# Minibinder variants against a Pseudomonas DUF427 domain-containing protein

The binder covered a patch of strands and loops on a DUF427 domain-containing protein from Pseudomonas. This surface combines hydrophobic strand residues with loop prolines, a few charged side chains and exposed backbone. The 89-residue minibinder lay against it with two helices and the loop between them. All structures and binding effects described here were computed, and none was measured.

Target sequence: MKTPDYDHPITVTSCKGTVSVLFKDTLLARSEHALLLEEAKYPPVIYIPRSDIRIEHYVRTEHQTHCPYKGDANYFSLDIHGLRIPNAVWTYEHPYRAVAQLKNHVAFYPERVTFVTQVQHG

Starting binder sequence: MELTEEEKRIVEEYAKEFEERMKKVALYLIVLRRNGWSAKFIRAWAEWFIEESAEELPNEKMRRRALKIFRKINERIRKEYFKKYGVEN

Each variant was made from the current lead, initially the starting design. All substitutions were in the binder.

## Helix 1 and the target's Pro110–Phe115 stretch

The first variant combined Arg21→Gln and Lys24→Asn. Arg21 had rested on target Glu111, and Lys24 on Glu111, Arg112 and Val113. Compared with the starting design, the pair produced far tighter predicted binding and became the current lead. Gln21 stayed on Glu111, while Asn24 touched Glu111 and Val113 and hydrogen-bonded to the Glu111 backbone and to target Thr114. A short amide probably suits these polar groups, although neither substitution was tested alone.

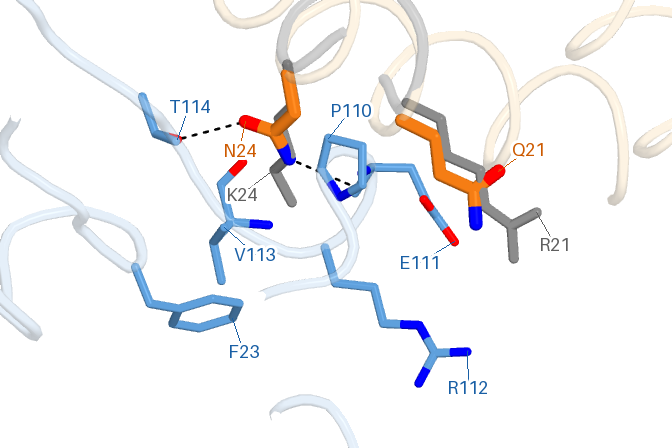
Arg21→Gln and Lys24→Asn near target Glu111 and Thr114, with old side chains gray, new ones orange and target residues blue. Each close-up shows one of several predicted models, with close polar atoms joined by dashes; a bond that most other predictions lack is treated as absent in the text.

Val25→Ala and Leu27→Met were examined next. Val25 had lain against target Glu111, and Leu27 had grazed Thr114 and Phe115. Predicted binding was greatly diminished. Met27 made fuller contact with the same partners, but Ala25 only brushed target Pro110, and binder Tyr28 lost its hydrogen bond to the backbone of target Ile46. Less bulk at position 25 may have unsettled the helix.

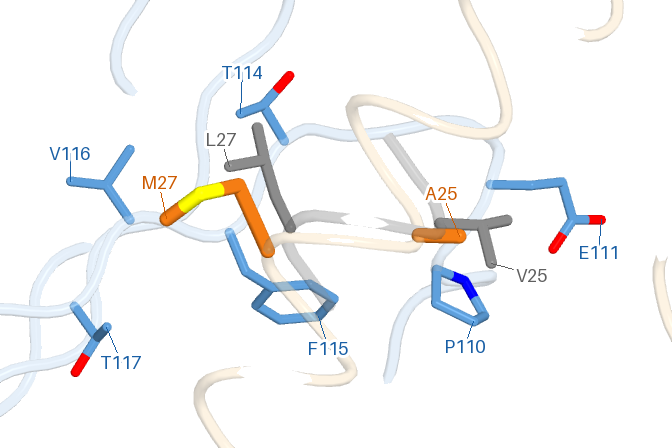
Val25→Ala and Leu27→Met beside target Pro110, Glu111, Thr114 and Phe115.

Tyr28→Glu was paired with Arg34→Lys. Tyr28 had sat against target Ile46, Pro110 and Phe115 and hydrogen-bonded to the backbone of Pro44 and Ile46, while Arg34 had touched Thr117. Following these substitutions, the modelled complex was far less stable. The binder could not be placed reliably, so its new contacts were unknown. A carboxylate would probably be costly to bury among such hydrophobic neighbours.

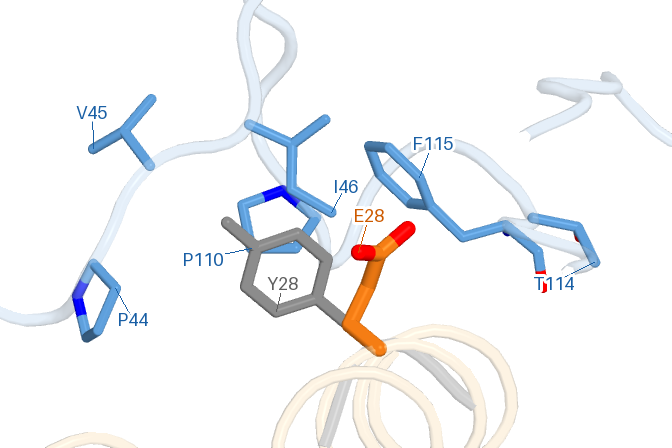
Tyr28→Glu, overlaid on the current lead's pose, among target Pro44, Ile46, Pro110 and Phe115.

Asn24→Arg replaced the amide bonded to target Glu111 and Thr114, and Trp45→Tyr replaced a helix 2 ring lying on target Pro43 and Pro110. The predicted consequence was weakened binding. Arg24 kept the backbone bond to Glu111 and reached target Arg112, but lacked the Thr114 bond. Tyr45 touched only Pro43. Either loss could have contributed.

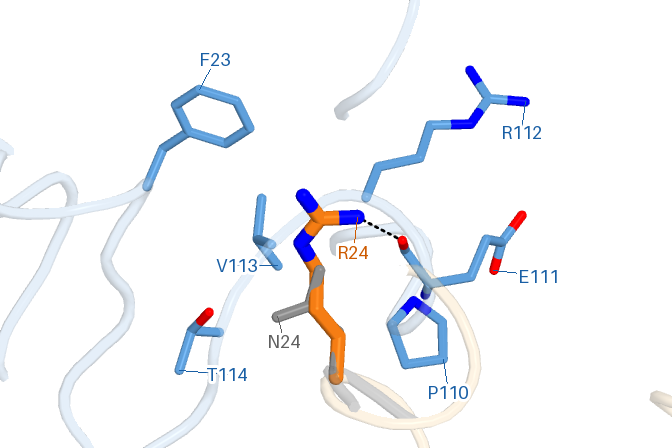
Asn24→Arg beside target Glu111, Arg112, Val113 and Thr114.

Asn24→Phe changed the same partner of target Glu111, Val113 and Thr114 on its own. Relative to the current lead, it produced far looser computed binding. No dependable arrangement of the complex emerged. A phenyl ring cannot replace the amide's hydrogen bonds and may also have been too bulky and rigid for the site.

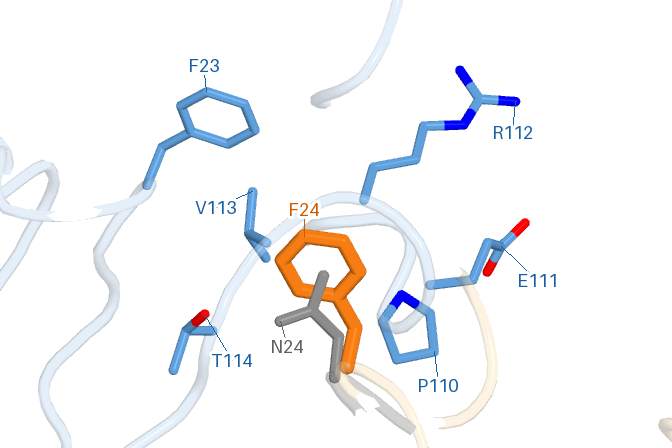
Asn24→Phe near target Glu111, Val113 and Thr114.

## The hydrophobic patch around target Ile46

Val31→Ile was examined at a helix 1 position that touched target Ile46 and Thr117. Predicted binding was enhanced, and the substitution was carried forward. Ile31 kept those contacts and also reached target Phe115. Its extra carbon probably filled spare hydrophobic space while preserving valine's branched shape.

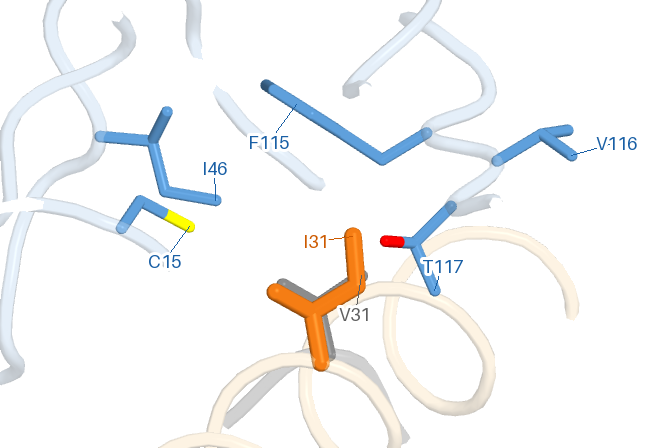
Val31→Ile against target Ile46, Phe115 and Thr117.

Tyr28→Ile and Leu32→Ile altered the ring bonded to the backbone of target Pro44 and Ile46, along with a leucine resting on Pro44. Afterwards, the complex was predicted to be much less stable. Its geometry was too uncertain to assign contacts. Isoleucine is hydrophobic but lacks tyrosine's reach and hydroxyl, a likely cost that could not be separated from the change at position 32.

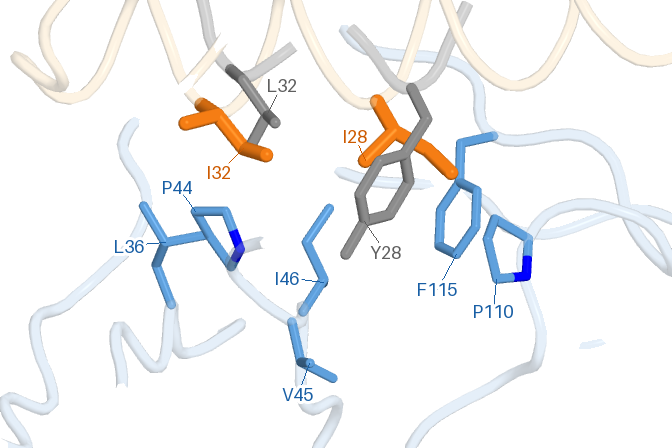
Tyr28→Ile and Leu32→Ile near target Pro44, Ile46 and Phe115.

Another variant joined Tyr28→Ile to Val25→Ala, changing the tyrosine on target Ile46, Pro110 and Phe115 and the valine on Glu111. The expected result was severely weakened binding. Again the binder had no well-defined position. Each substitution had already appeared in an unfavorable pair, and together they plausibly removed support from adjacent turns of helix 1.

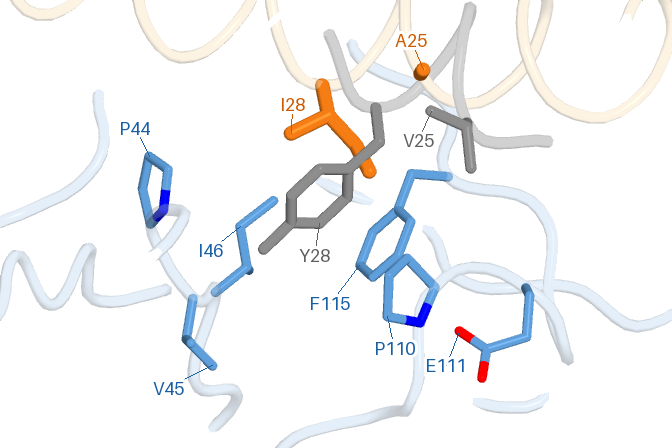
Val25→Ala and Tyr28→Ile near target Ile46, Pro110 and Glu111.

## The end of helix 1, the loop and helix 2

Arg34→Gln shortened and neutralized a side chain that had leaned on target Thr117. It gave roughly equivalent predicted binding to the current lead, which kept its arginine. Gln34 only skimmed target Lys16 and Thr117, suggesting that neither the charge nor close packing mattered much here.

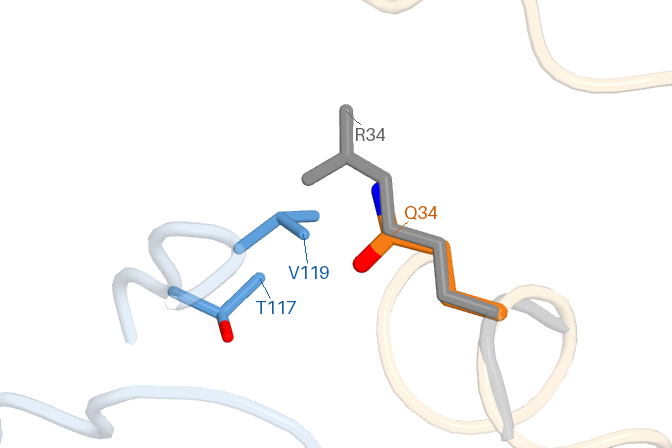
Arg34→Gln beside target Thr117 and Val119.

Asn24→Trp and Trp37→Arg were examined together. Asn24 had bonded to target Glu111 and Thr114, and Trp37, in the binder's loop, had covered target Leu36, Glu38 and Pro44. Computed binding was sharply diminished, and no trustworthy pose was obtained. A large ring may have crowded the polar site at position 24, while arginine may have covered the leucine and proline poorly.

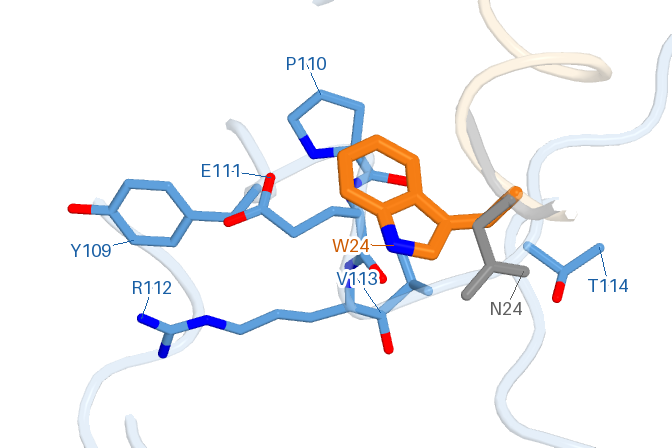
Asn24→Trp, overlaid on the current lead's pose, near target Glu111, Val113 and Thr114.

Ile31→Met came with Phe41→Val. Ile31 had contacted target Ile46, Phe115 and Thr117, and Phe41, on helix 2, had rested on Pro44. With these changes, the modelled complex became far less stable. Met31 kept the old partners and added target Val19, but Val41 made no consistent contact, and binder Asn35 lost its packing against target Lys16 and Leu36. Valine was probably too short to reach the proline, though methionine may also have disturbed the fit.

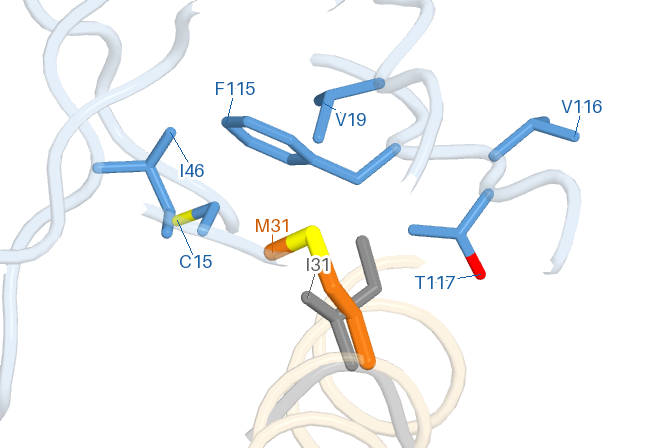
Ile31→Met among target Val19, Ile46, Phe115 and Thr117.

Trp37→Phe and Trp45→Tyr exchanged two tryptophans for smaller rings. The first had covered target Leu36, Glu38 and Pro44, and the second Pro43 and Pro110. The predicted consequence was strengthened binding, and both entered the current lead. Phe37 retained its predecessor's partners, while Tyr45 lay on Pro43 and Pro44. Smaller aromatics may have fitted better around the prolines. Trp45→Tyr had earlier appeared in a weaker variant, so its own contribution remained uncertain.

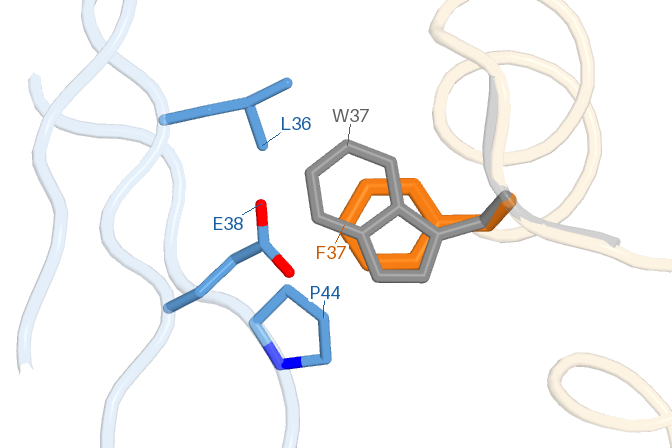
Trp37→Phe against target Leu36, Glu38 and Pro44.

## The polar edge at target Glu111

Gln21→Tyr placed a ring where glutamine had touched target Glu111. Set against the current lead, it produced about the same predicted binding and was not retained. Tyr21 contacted target Arg112 as well as Glu111, but packing against these charged residues apparently added little.

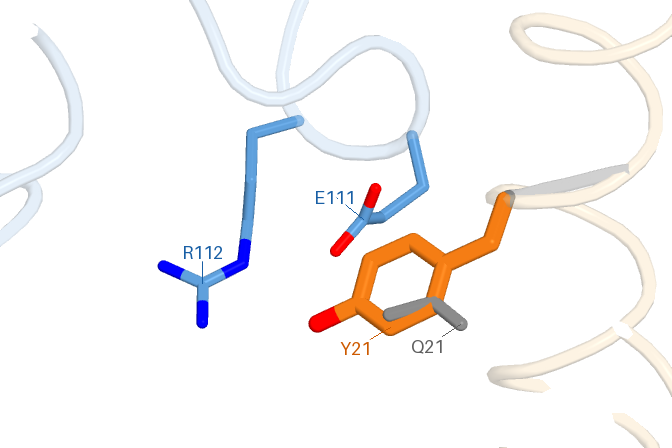
Gln21→Tyr beside target Glu111 and Arg112.

Asn24→Arg was examined with Val25→Ile. In the current lead, Asn24 bonded to target Thr114 and the backbone of Glu111 and Val113, and Val25 touched Glu111. Predicted binding was essentially unaffected, and the lead stayed unchanged. Of those hydrogen bonds, Arg24 kept only the one to Glu111, but it gained contact with target Arg112, and Ile25 reached Pro110. The added packing may have offset the lost bonds.

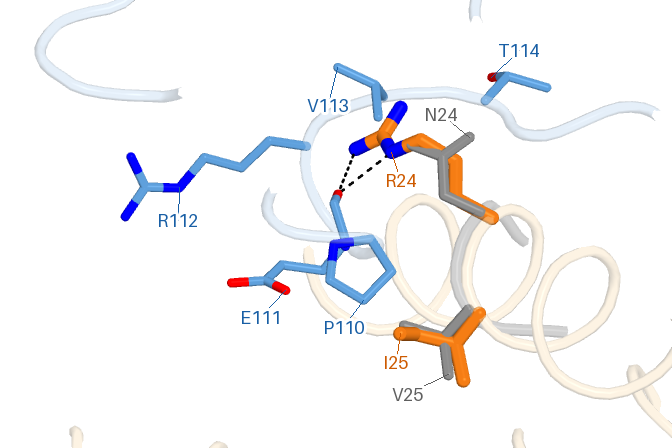
Asn24→Arg and Val25→Ile along target Pro110, Glu111, Arg112 and Val113.

## The backbone of target Pro44 and Ile46

Tyr28→Leu replaced the residue that bonded to this backbone and pressed against target Ile46, Pro110 and Phe115. Following the substitution, the computed complex was far less stable. Leu28 touched the same hydrophobic residues but formed no hydrogen bonds to the target. This suggested that tyrosine's hydroxyl was important, although the flat ring may also have mattered.

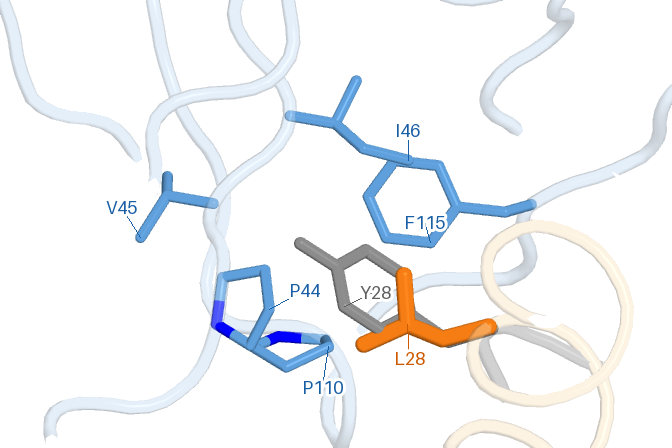
Tyr28→Leu among target Pro44, Ile46, Pro110 and Phe115.

Tyr28→Ala and Phe37→His changed the tyrosine at target Pro44 and Ile46 and the loop ring over Leu36, Glu38 and Pro44. The result was greatly weakened predicted binding, with the binder's placement unresolved. Alanine offers neither ring nor hydroxyl, which could explain the loss, but the effect of the more polar histidine was not isolated.

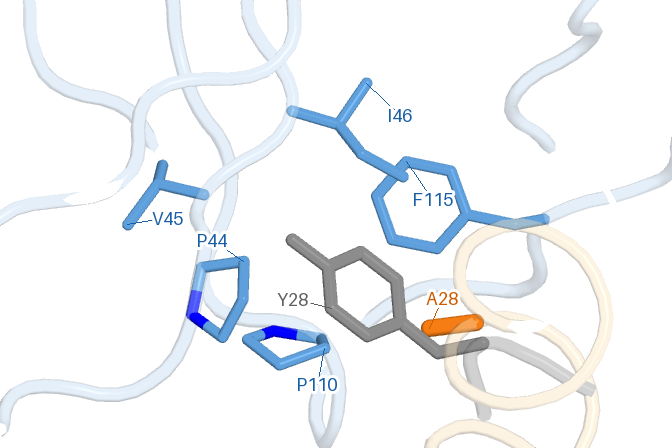
Tyr28→Ala near target Pro44, Ile46 and Phe115.

Tyr28→Arg put a long, charged hydrogen-bond donor where tyrosine had met the target backbone and the side chains of Ile46, Pro110 and Phe115. Compared with the current lead, it produced much looser predicted binding. No reliable bound structure was available to explain this, but a flexible cation probably suited the hydrophobic surroundings poorly.

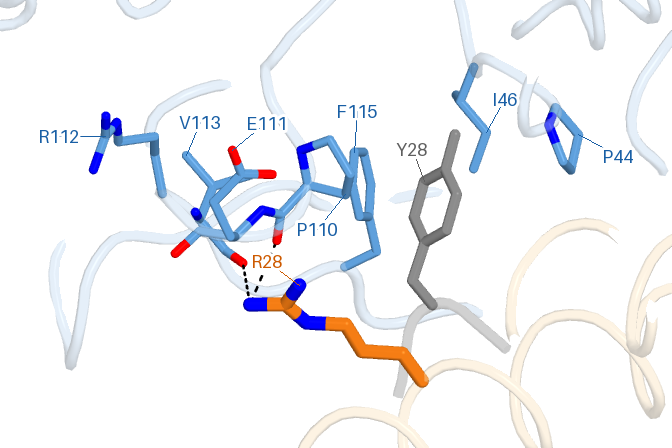
Tyr28→Arg near target Pro44, Ile46, Pro110 and Phe115.

## The whole interface

The best design carried Arg21→Gln, Lys24→Asn, Val31→Ile, Trp37→Phe and Trp45→Tyr. It was predicted to bind far better than the starting design, and its interface was modelled with confidence.

Final binder sequence: MELTEEEKRIVEEYAKEFEEQMKNVALYLIILRRNGFSAKFIRAYAEWFIEESAEELPNEKMRRRALKIFRKINERIRKEYFKKYGVEN

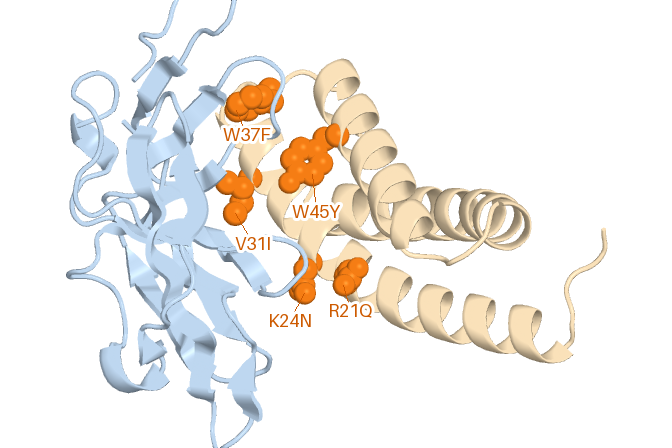
The final complex, with the target pale blue, the binder pale orange and side chains that differ from the start as orange spheres.

The predictions favored a helix 1 that combined hydrophobic packing with hydrogen bonds to the target's backbone. Binder Tyr28 did both, at target Pro44, Ile46, Pro110 and Phe115. Position 24 suited a small amide facing target Glu111, Val113 and Thr114, although arginine was tolerated alongside Ile25. Position 25 accepted a branched hydrophobic residue, and position 31 preferred isoleucine to valine. Binder Asn35, never varied, bonded to the backbone of target Lys16.

In the binder's loop and helix 2, the favored combination was Phe37, Phe41 and Tyr45, medium-sized aromatics gathered around target Pro43 and Pro44. Binder positions 21 and 34 were more forgiving, accepting tyrosine and glutamine respectively. The predictions argued most strongly against replacing Tyr28 or putting an aromatic ring at position 24. They also disfavored shrinking Val25 or Phe41, though that evidence came only from paired substitutions.